# Fitting a nanobody to a YdhG-like domain

A surface that mixes arginines with exposed hydrophobic side chains poses a chemical problem: a binder must cover the greasy patches without burying a charge that has no partner. The target here, a YdhG-like domain-containing protein from an unclassified Microcella, offers such a surface to a 120-residue nanobody. Every structure and binding outcome below is computed, and none is measured.

Target sequence: MPPAIEQFLGSVPQPEAARALRTLCALILAAEPRLGAAIKWNAPSFTLDGRDVVTTGVNRDGSIRLVLHRGAARAAPGTQRPTMDDPDALLEWRGVDRAIATFADDGAVRGNADAVRALVRQWVSTAEPTTA

Starting nanobody: QVQLQESGGGLVQAGGSLRLSCAASGSTSLIYYMGWYRQAPGKEREQVAGITNVDIINYADSVKGRFTISRDNDTVYLQMNSLKPEDTAVYYCAAAVDRDGDGVGLELYWGQGTQVTVSS

Modelled complex:
Amino acid sequence: MPPAIEQFLGSVPQPEAARALRTLCALILAAEPRLGAAIKWNAPSFTLDGRDVVTTGVNRDGSIRLVLHRGAARAAPGTQRPTMDDPDALLEWRGVDRAIATFADDGAVRGNADAVRALVRQWVSTAEPTTA
Amino acid sequence: QVQLQESGGGLVQAGGSLRLSCAASGSTSLIYYMGWYRQAPGKEREQVAGITNVDIINYADSVKGRFTISRDNDTVYLQMNSLKPEDTAVYYCAAAVDRDGDGVGLELYWGQGTQVTVSS
């Protein structure tokens, strides 16, 4: 676990949310070890070659979110939503370039560990340039 | 739209204290983050402290143990104790609005800034 993530988890006042975030961050890094990790706007964020592709957070009700995205800017008109295998329907799509999974607690994150890793792996694959 | 009204800056002797306030108004229900940044002459603007809508707090290393951020509804406070001449800067309130509810694509709003001057 990167030191910046460890320090951040100590700043989360709700112990259950901290545990769930820790599990989620560990799953993201296990799915794609080459992701960079940083804290942005008091939330764990993950980059592929310097580009933001995954962000996590704590919702107001204490649930945890996993956000698959390609940065703050929305995709250009005409961009197609990538095909993702999501048999458990964990993702709620927001247009073609953002998808959110929400977990009530640490138990929900752990119970969906394989699905989380698969979604992160697929998403990172879609964000790779085919040629430089 | 979000408007930020800062207050509490001024001149203080080293070792003294100031309390900054920032009241947000307008479309405040979507504010995810409020915080304080500062900019000294010839330096880049830097984060001092921030707090999220679920009370996740972060401080710059240079102010840990001396400064305390807190929130009451749409107002954030920065209690600044044991002030040093190095804390002299314009302090800006910042708010990040999360319109999409995903923590991505944040819209940033800034106050006009309030001068804090710490004399030796």

Numbering is sequential along each chain, without an antibody scheme. The binder's CDR1 loop lies against the target's Trp41 and Asn42, while CDR2 reaches from Asn42 to Phe8, Val12 and Arg60. CDR3 meets Trp41 and a basic patch formed by the target's Arg65, Arg74, Arg94 and Arg98.

Each trial mutates the baseline, meaning the best design so far. All mutations are in the binder.

## Trial 1: Tyr33Leu + Gly50Tyr + Leu108Arg

The binder's Tyr33 (CDR1) rests against the target's Trp41 and Asn42. Gly50 (CDR2) hydrogen-bonds to Asn42 through its backbone, and Leu108 (CDR3) touches Trp41.

This variant is predicted to be less able to bind, so the baseline stays. Leu33 and Arg108 still reach Trp41, joined by the binder's Ala96, but Leu33 misses Asn42 and Tyr50 only grazes it. A weaker hold on that asparagine may be the cost.

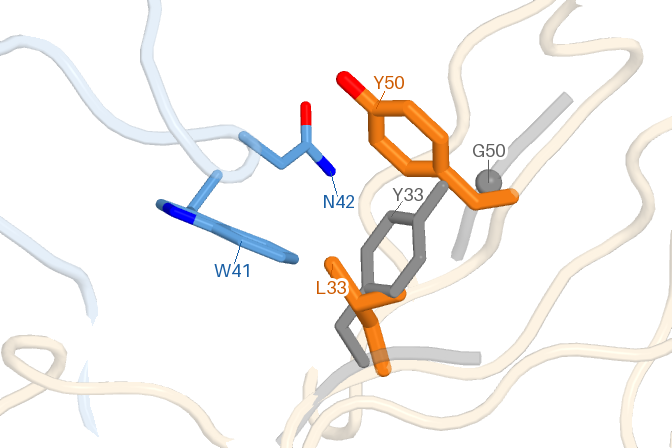
Tyr33Leu and Gly50Tyr beside the target's Trp41 and Asn42, with old side chains in gray, new ones in orange and target residues in blue. Here and below, any dashes link polar atoms that lie close in one sampled model; a bond that most other predictions lack is treated as absent in the text.

## Trial 2: Asn58Ser + Asp102Lys + Leu106Val

The binder's Asn58 (CDR2) brushes the target's Asn42. In CDR3, Leu106 touches Trp41, while Asp102 forms a salt bridge with the target's Arg98, makes a backbone hydrogen bond to Arg65 and lies against Val67 and Ile100.

These mutations yield a much looser predicted binder, with no reliable placement on the target, and are dropped. Lysine would put positive charge among arginines, a plausible cause, although the other changes may contribute.

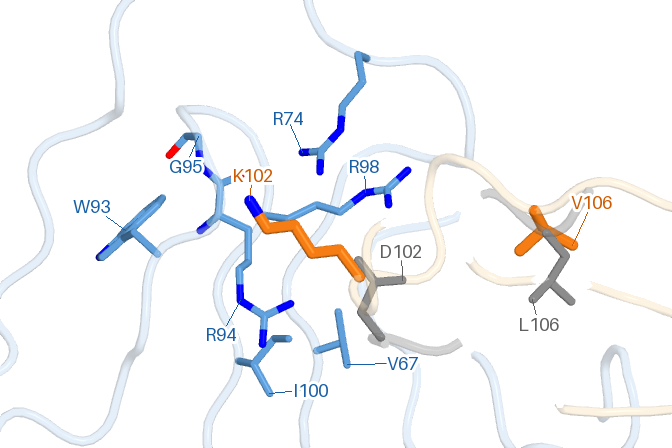
Asp102Lys and Leu106Val, laid onto the baseline pose, with the target's Val67, Arg74, Arg94, Arg98 and Ile100.

## Trial 3: Ile51Tyr + Asp100Tyr + Asp102Glu

The binder's Ile51 (CDR2) skims the target's Asn42. Asp100 (CDR3) forms salt bridges with the target's Arg74 and Arg98 and a backbone hydrogen bond to Arg94. Asp102 shares Arg98 with it.

The mutant is expected to bind far less avidly than the baseline and is set aside. Its pose is uncertain. Tyrosine cannot replace Asp100's charge, and glutamate may overreach at 102, but the effects cannot be separated.

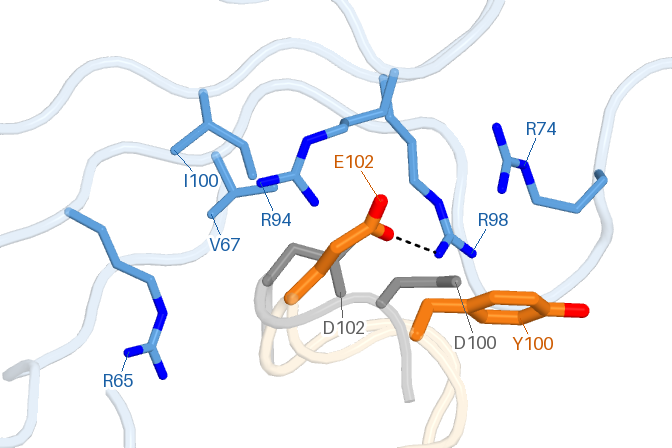
Asp102Glu and Asp100Tyr among the target's Arg65, Arg74, Arg94 and Arg98.

## Trial 4: Tyr32Phe + Asp102Asn + Gly105Ala

The binder's Tyr32 (CDR1) leans on the target's Trp41 and hydrogen-bonds to the backbone of Trp41 and Asn42. Asp102 pairs with Arg98, and Gly105 (CDR3) lightly touches the target's Ala72 and Arg98.

This design greatly underperforms the baseline in predicted binding, has no dependable pose and is discarded. Asparagine keeps aspartate's shape without its charge, and phenylalanine lacks tyrosine's hydroxyl, so lost polar contacts are a reasonable suspect.

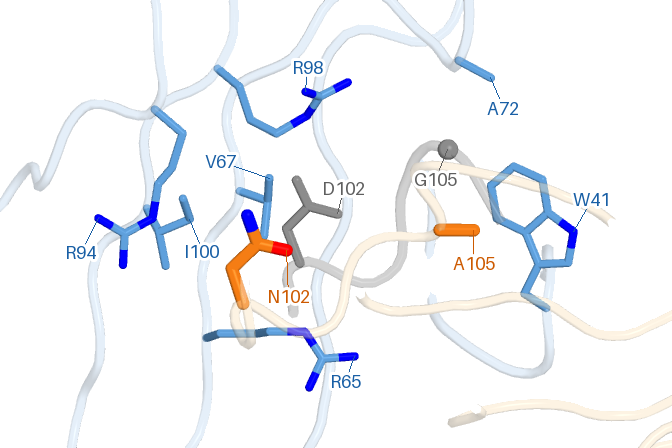
Asp102Asn and Gly105Ala with the target's Trp41, Arg65, Ala72 and Arg98.

## Trial 5: Gly50Ala + Asp100Gly + Gly103Asp

The binder's Gly50 bonds to the target's Asn42, Asp100 bridges Arg74 and Arg98, and Gly103 (CDR3) just reaches Arg65.

The combination probably impairs binding severely and is not kept. No clear pose emerges. Net charge is unchanged, which suggests that a carboxylate's placement matters, though exchanging glycines could also reshape the loops.

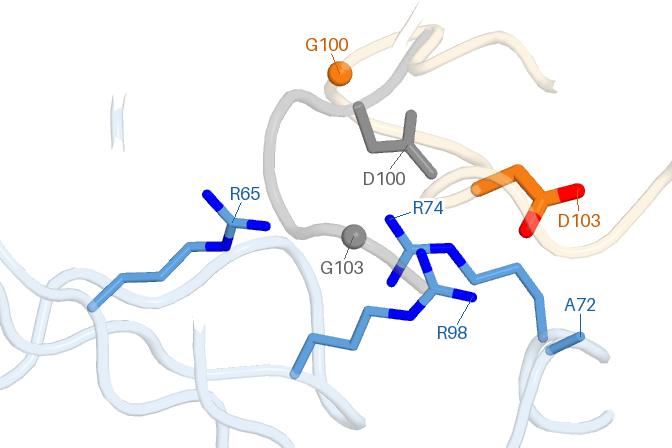
Asp100Gly and Gly103Asp, laid onto the baseline pose, near the target's Arg65, Arg74 and Arg98.

## Trial 6: Tyr32Phe + Val54Ile + Asp100Ser

The binder's Tyr32 meets the target's Trp41 and Asn42, and Asp100 pairs with Arg74 and Arg98. Val54 (CDR2) nestles against the target's Val58 and Arg60, with a backbone hydrogen bond to Gln14.

The variant is modelled as far less able to bind, and the baseline stands. It cannot be placed reliably. As with tyrosine and glycine at 100, serine removes the charge, making the lost salt bridges a likely contributor.

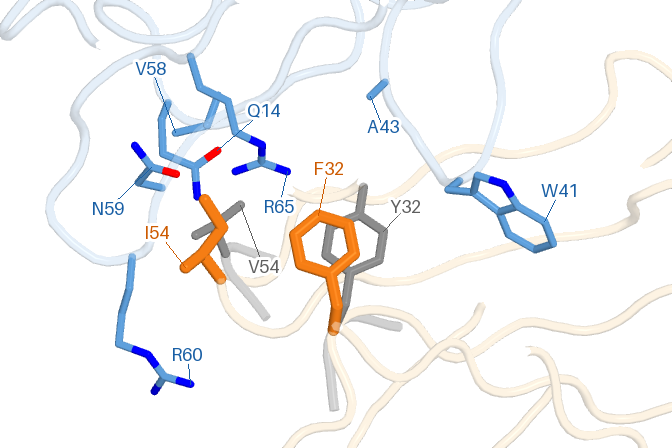
Val54Ile and Tyr32Phe with the target's Gln14, Trp41, Val58 and Arg60.

## Trial 7: Ser29Asn + Tyr33Glu

The binder's Ser29 (CDR1) has no lasting contact with the target, while Tyr33 lies against the target's Trp41 and Asn42.

The pair yields a looser predicted binder and is not adopted. Asn29 stays free, Glu33 hydrogen-bonds to Asn42, and the binder's Val104 picks up Trp41. However, Tyr32 loses its hold on Trp41, and Gly50 its bond to Asn42. Here the losses appear to outweigh the gains.

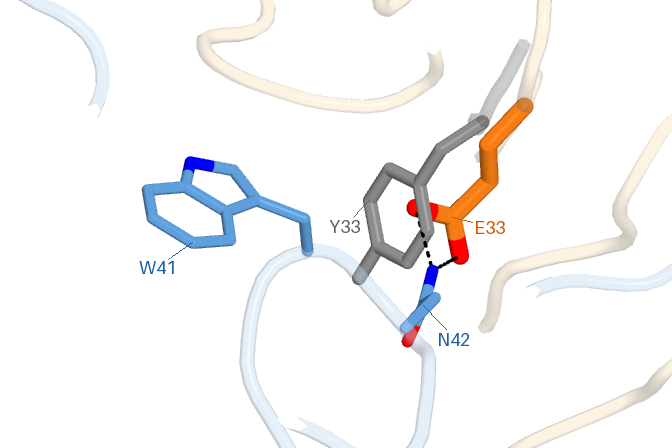
Tyr33Glu beside the target's Trp41 and Asn42.

## Trial 8: Tyr32Trp + Asn53Arg

The binder's Tyr32 contacts the target's Trp41 and Asn42, and Asn53 (CDR2) sits against Arg60.

The mutant is expected to bind much less avidly and is rejected. Its position on the target is unresolved. Arg53 would face another arginine, and tryptophan may be too bulky at 32; either could be responsible.

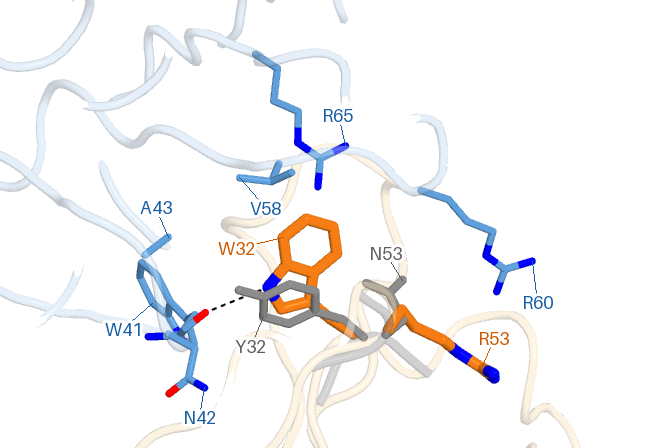
Tyr32Trp and Asn53Arg with the target's Trp41, Asn42 and Arg60.

## Trial 9: Tyr32Val + Gly50Gln + Asp102Lys

The binder's Tyr32 and Gly50 both hydrogen-bond to the target's Asn42, and Asp102 pairs with Arg98.

This design falls far below the baseline in computed binding and is abandoned. Again no trustworthy pose forms. Lys102 has now given this result with different companions, which fits repulsion by the arginines without proving it.

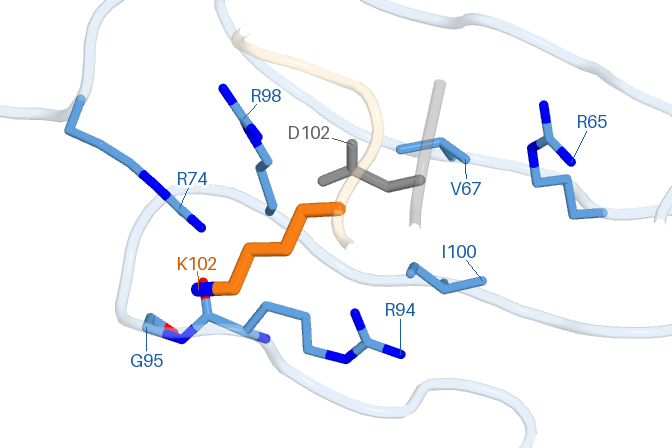
Asp102Lys, laid onto the baseline pose, among the target's Arg65, Arg74, Arg94 and Arg98.

## Trial 10: Ile56Asn + Leu106Asp

The binder's Ile56 (CDR2) covers the target's Phe8, Val12 and Val58, and its backbone bonds to Asn42. Leu106 lies against Trp41.

These mutations probably weaken binding greatly, so the baseline remains. The modelled complex is unreliable. Both put polar groups against hydrophobic surface, where shedding water would likely cost energy with little return.

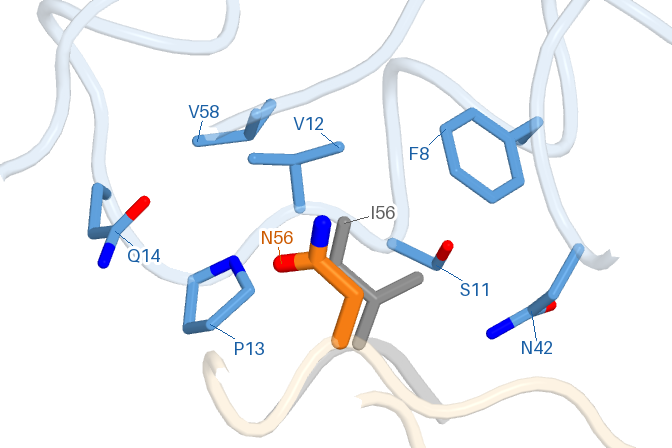
Ile56Asn with the target's Phe8, Val12, Asn42 and Val58.

## Trial 11: Tyr33Phe + Asn53Gln + Val104Gln

The binder's Tyr33 touches the target's Trp41 and Asn42, and Asn53 touches Arg60. Val104 (CDR3) tucks against the target's Val67, His69 and Arg98.

The variant is predicted to be much less able to bind and is left behind. It has no well-defined pose. Gln104 is the least conservative change and may fit poorly in valine's niche, but it is not tested alone.

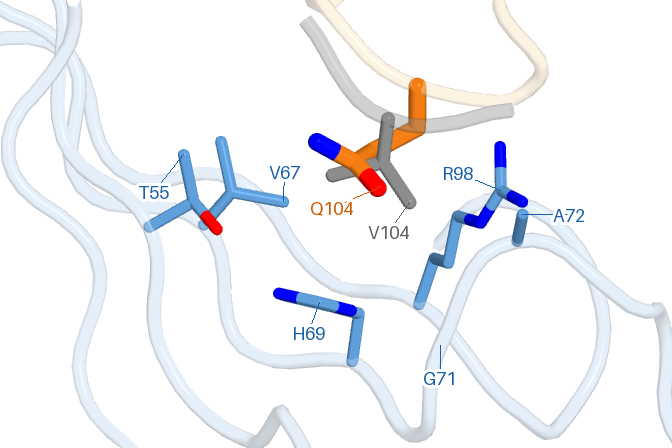
Val104Gln, laid onto the baseline pose, near the target's Val67, His69 and Arg98.

## Trial 12: Tyr33Glu + Gly105Asp

The binder's Tyr33 rests against the target's Trp41 and Asn42, while Gly105 only skims Ala72 and Arg98.

The pair yields a far tighter predicted binder, which becomes the baseline. Glu33 touches Trp41 and hydrogen-bonds to Asn42, and Asp105 settles against Ala72. The binder's Asn58 gains a hydrogen bond to Asn42, and Ser29 a backbone bond to Arg60. Gly50 and Ile56 lose their backbone bonds to Asn42, and Ile56 shifts from the target's Val58 to lie against Asn42.

Extra negative charge may suit the nearby arginines, although Asp105 shows no salt bridge. Tyr33Glu also appears in the weaker design of trial 7, so its value seems to depend on context, and the credit goes to the pair.

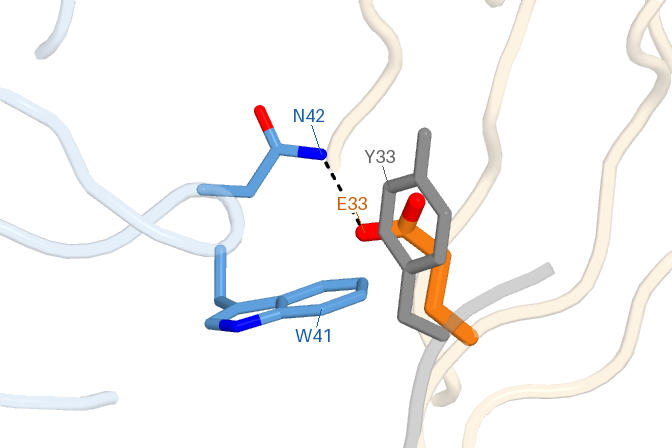
Tyr33Glu next to the target's Trp41 and Asn42.

## Trial 13: Asn53Tyr + Asp55Asn + Arg99Pro

The binder's Asn53 lies against the target's Arg60, and Asp55 (CDR2) brushes Pro13. Arg99 (CDR3) makes no persistent target contact.

The mutant is expected to bind less avidly than the new baseline and is dropped. Each new residue keeps its predecessor's contacts. The binder's Thr28 even gains a backbone bond to Arg60, and Asp105 a salt bridge with Arg98, so the contacts do not explain the decline. Proline might strain CDR3, or Asp55's charge might be missed.

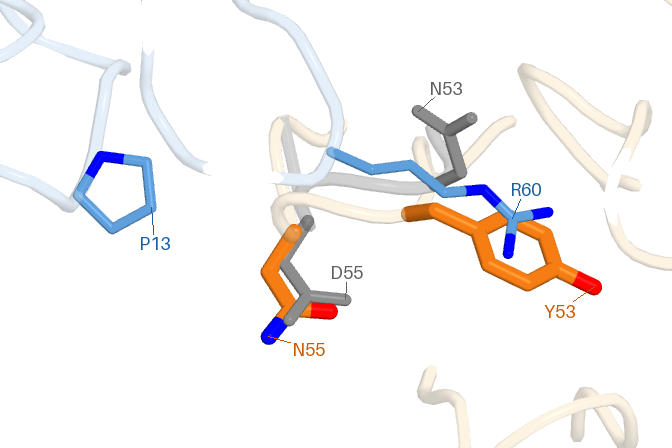
Asn53Tyr and Asp55Asn with the target's Pro13 and Arg60.

## Trial 14: Ser29Asn + Tyr32Gly + Asn53Tyr

The binder's Ser29 now makes a backbone bond to the target's Arg60, which Asn53 also touches. Tyr32 leans on Trp41 and hydrogen-bonds to its backbone.

This design outperforms the baseline in predicted binding and replaces it. Tyr53 lies against Arg60, and the binder's Thr28 takes over the backbone bond as Asn29 draws back. Gly32 makes no steady contact, and Glu33 leaves Trp41.

An aromatic ring can pair favorably with arginine, and glycine may let CDR1 resettle. Yet Asn29 and Tyr53 each appear in weaker designs, and no single mutation is isolated. Tyr32 seems dispensable in this background, which cautions against blaming its replacement for earlier losses.

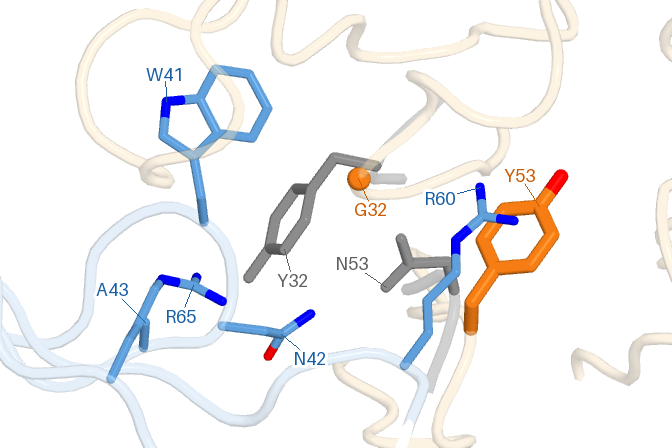
Tyr32Gly and Asn53Tyr with the target's Trp41, Asn42 and Arg60.

## Trial 15: Tyr53Asp + Ile56Phe

The binder's Tyr53 rests against the target's Arg60, and Ile56 against Phe8, Val12 and Asn42.

The combination probably impairs binding severely and is not retained. No credible pose results, even though aspartate could in principle pair with Arg60. Phenylalanine may crowd the space that isoleucine fills, or the ring at 53 may be missed.

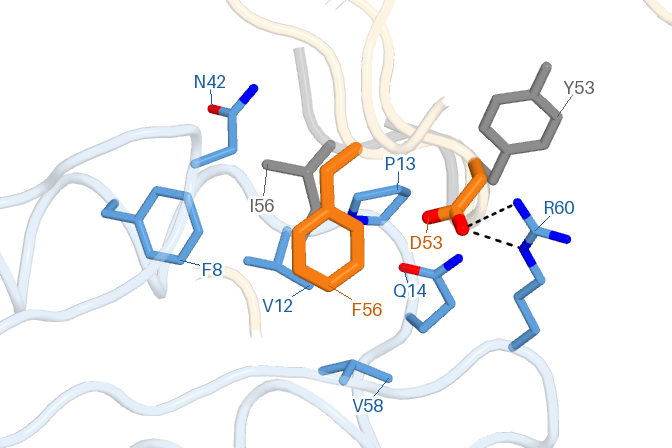
Ile56Phe and Tyr53Asp with the target's Phe8, Val12, Asn42 and Arg60.

## Trial 16: Asn29Ser + Tyr53Phe + Val54Ile

The binder's Asn29 grazes the target's Arg60, and Tyr53 lies against it. Val54 touches the target's Val58 and Arg60 and bonds to Gln14 through its backbone.

The variant is predicted to be far less able to bind, and the baseline holds. Ser29 regains its bond to Arg60, and Phe53 stays in contact. Ile54 keeps Gln14 and Val58 but loses Arg60, while the binder's Asp100 loses its salt bridge with Arg74. These losses may contribute, but do not clearly account for so large a drop.

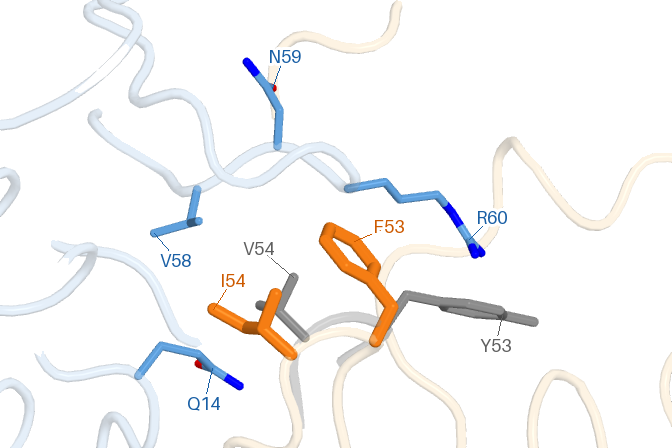
Val54Ile and Tyr53Phe with the target's Gln14, Val58 and Arg60.

## The best design

The design from trial 14 is the best overall, carrying Ser29Asn + Tyr32Gly + Tyr33Glu + Asn53Tyr + Gly105Asp. It is predicted to bind far better than the starting nanobody, with a confidently modelled interface.

Final sequence: QVQLQESGGGLVQAGGSLRLSCAASGSTNLIGEMGWYRQAPGKEREQVAGITYVDIINYADSVKGRFTISRDNDTVYLQMNSLKPEDTAVYYCAAAVDRDGDGVDLELYWGQGTQVTVSS

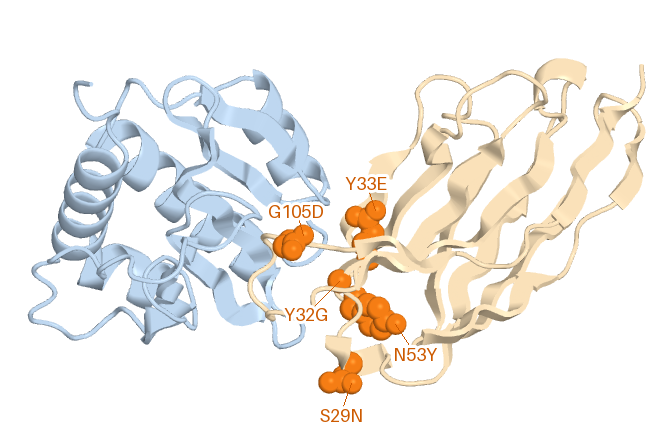
The final complex, with the target in pale blue, the binder in pale orange and side chains that differ from the start as orange spheres.

## What this target wants

Because mutations come in groups, these preferences are inferences.

At the basic patch, the predictions favor an acidic CDR3. The binder's Asp100 and Asp102 supply salt bridges to the target's Arg74 and Arg98, and every variant replacing either loses a reliable pose. Asp105 fits alongside them, against the target's Ala72.

On the nonpolar surfaces, they favor aliphatic side chains of the original size. The binder's Val54 meets the target's Val58, Ile56 covers Phe8 and Val12, and Val104 sits by His69. Leu106 and Leu108, with Ala96, cover the target's Trp41.

The target's Asn42 is best served by hydrogen-bonding partners, here the binder's Glu33 and Asn58. The target's Arg60 accepts the ring of Tyr53 and backbone bonds from Thr28 and Ile31, in a design with glycine at 32.

The predictions argue against positive charge facing the arginines, moving or neutralizing the CDR3 aspartates, polar residues on the hydrophobic patches, and extra bulk at binder positions 54 and 56.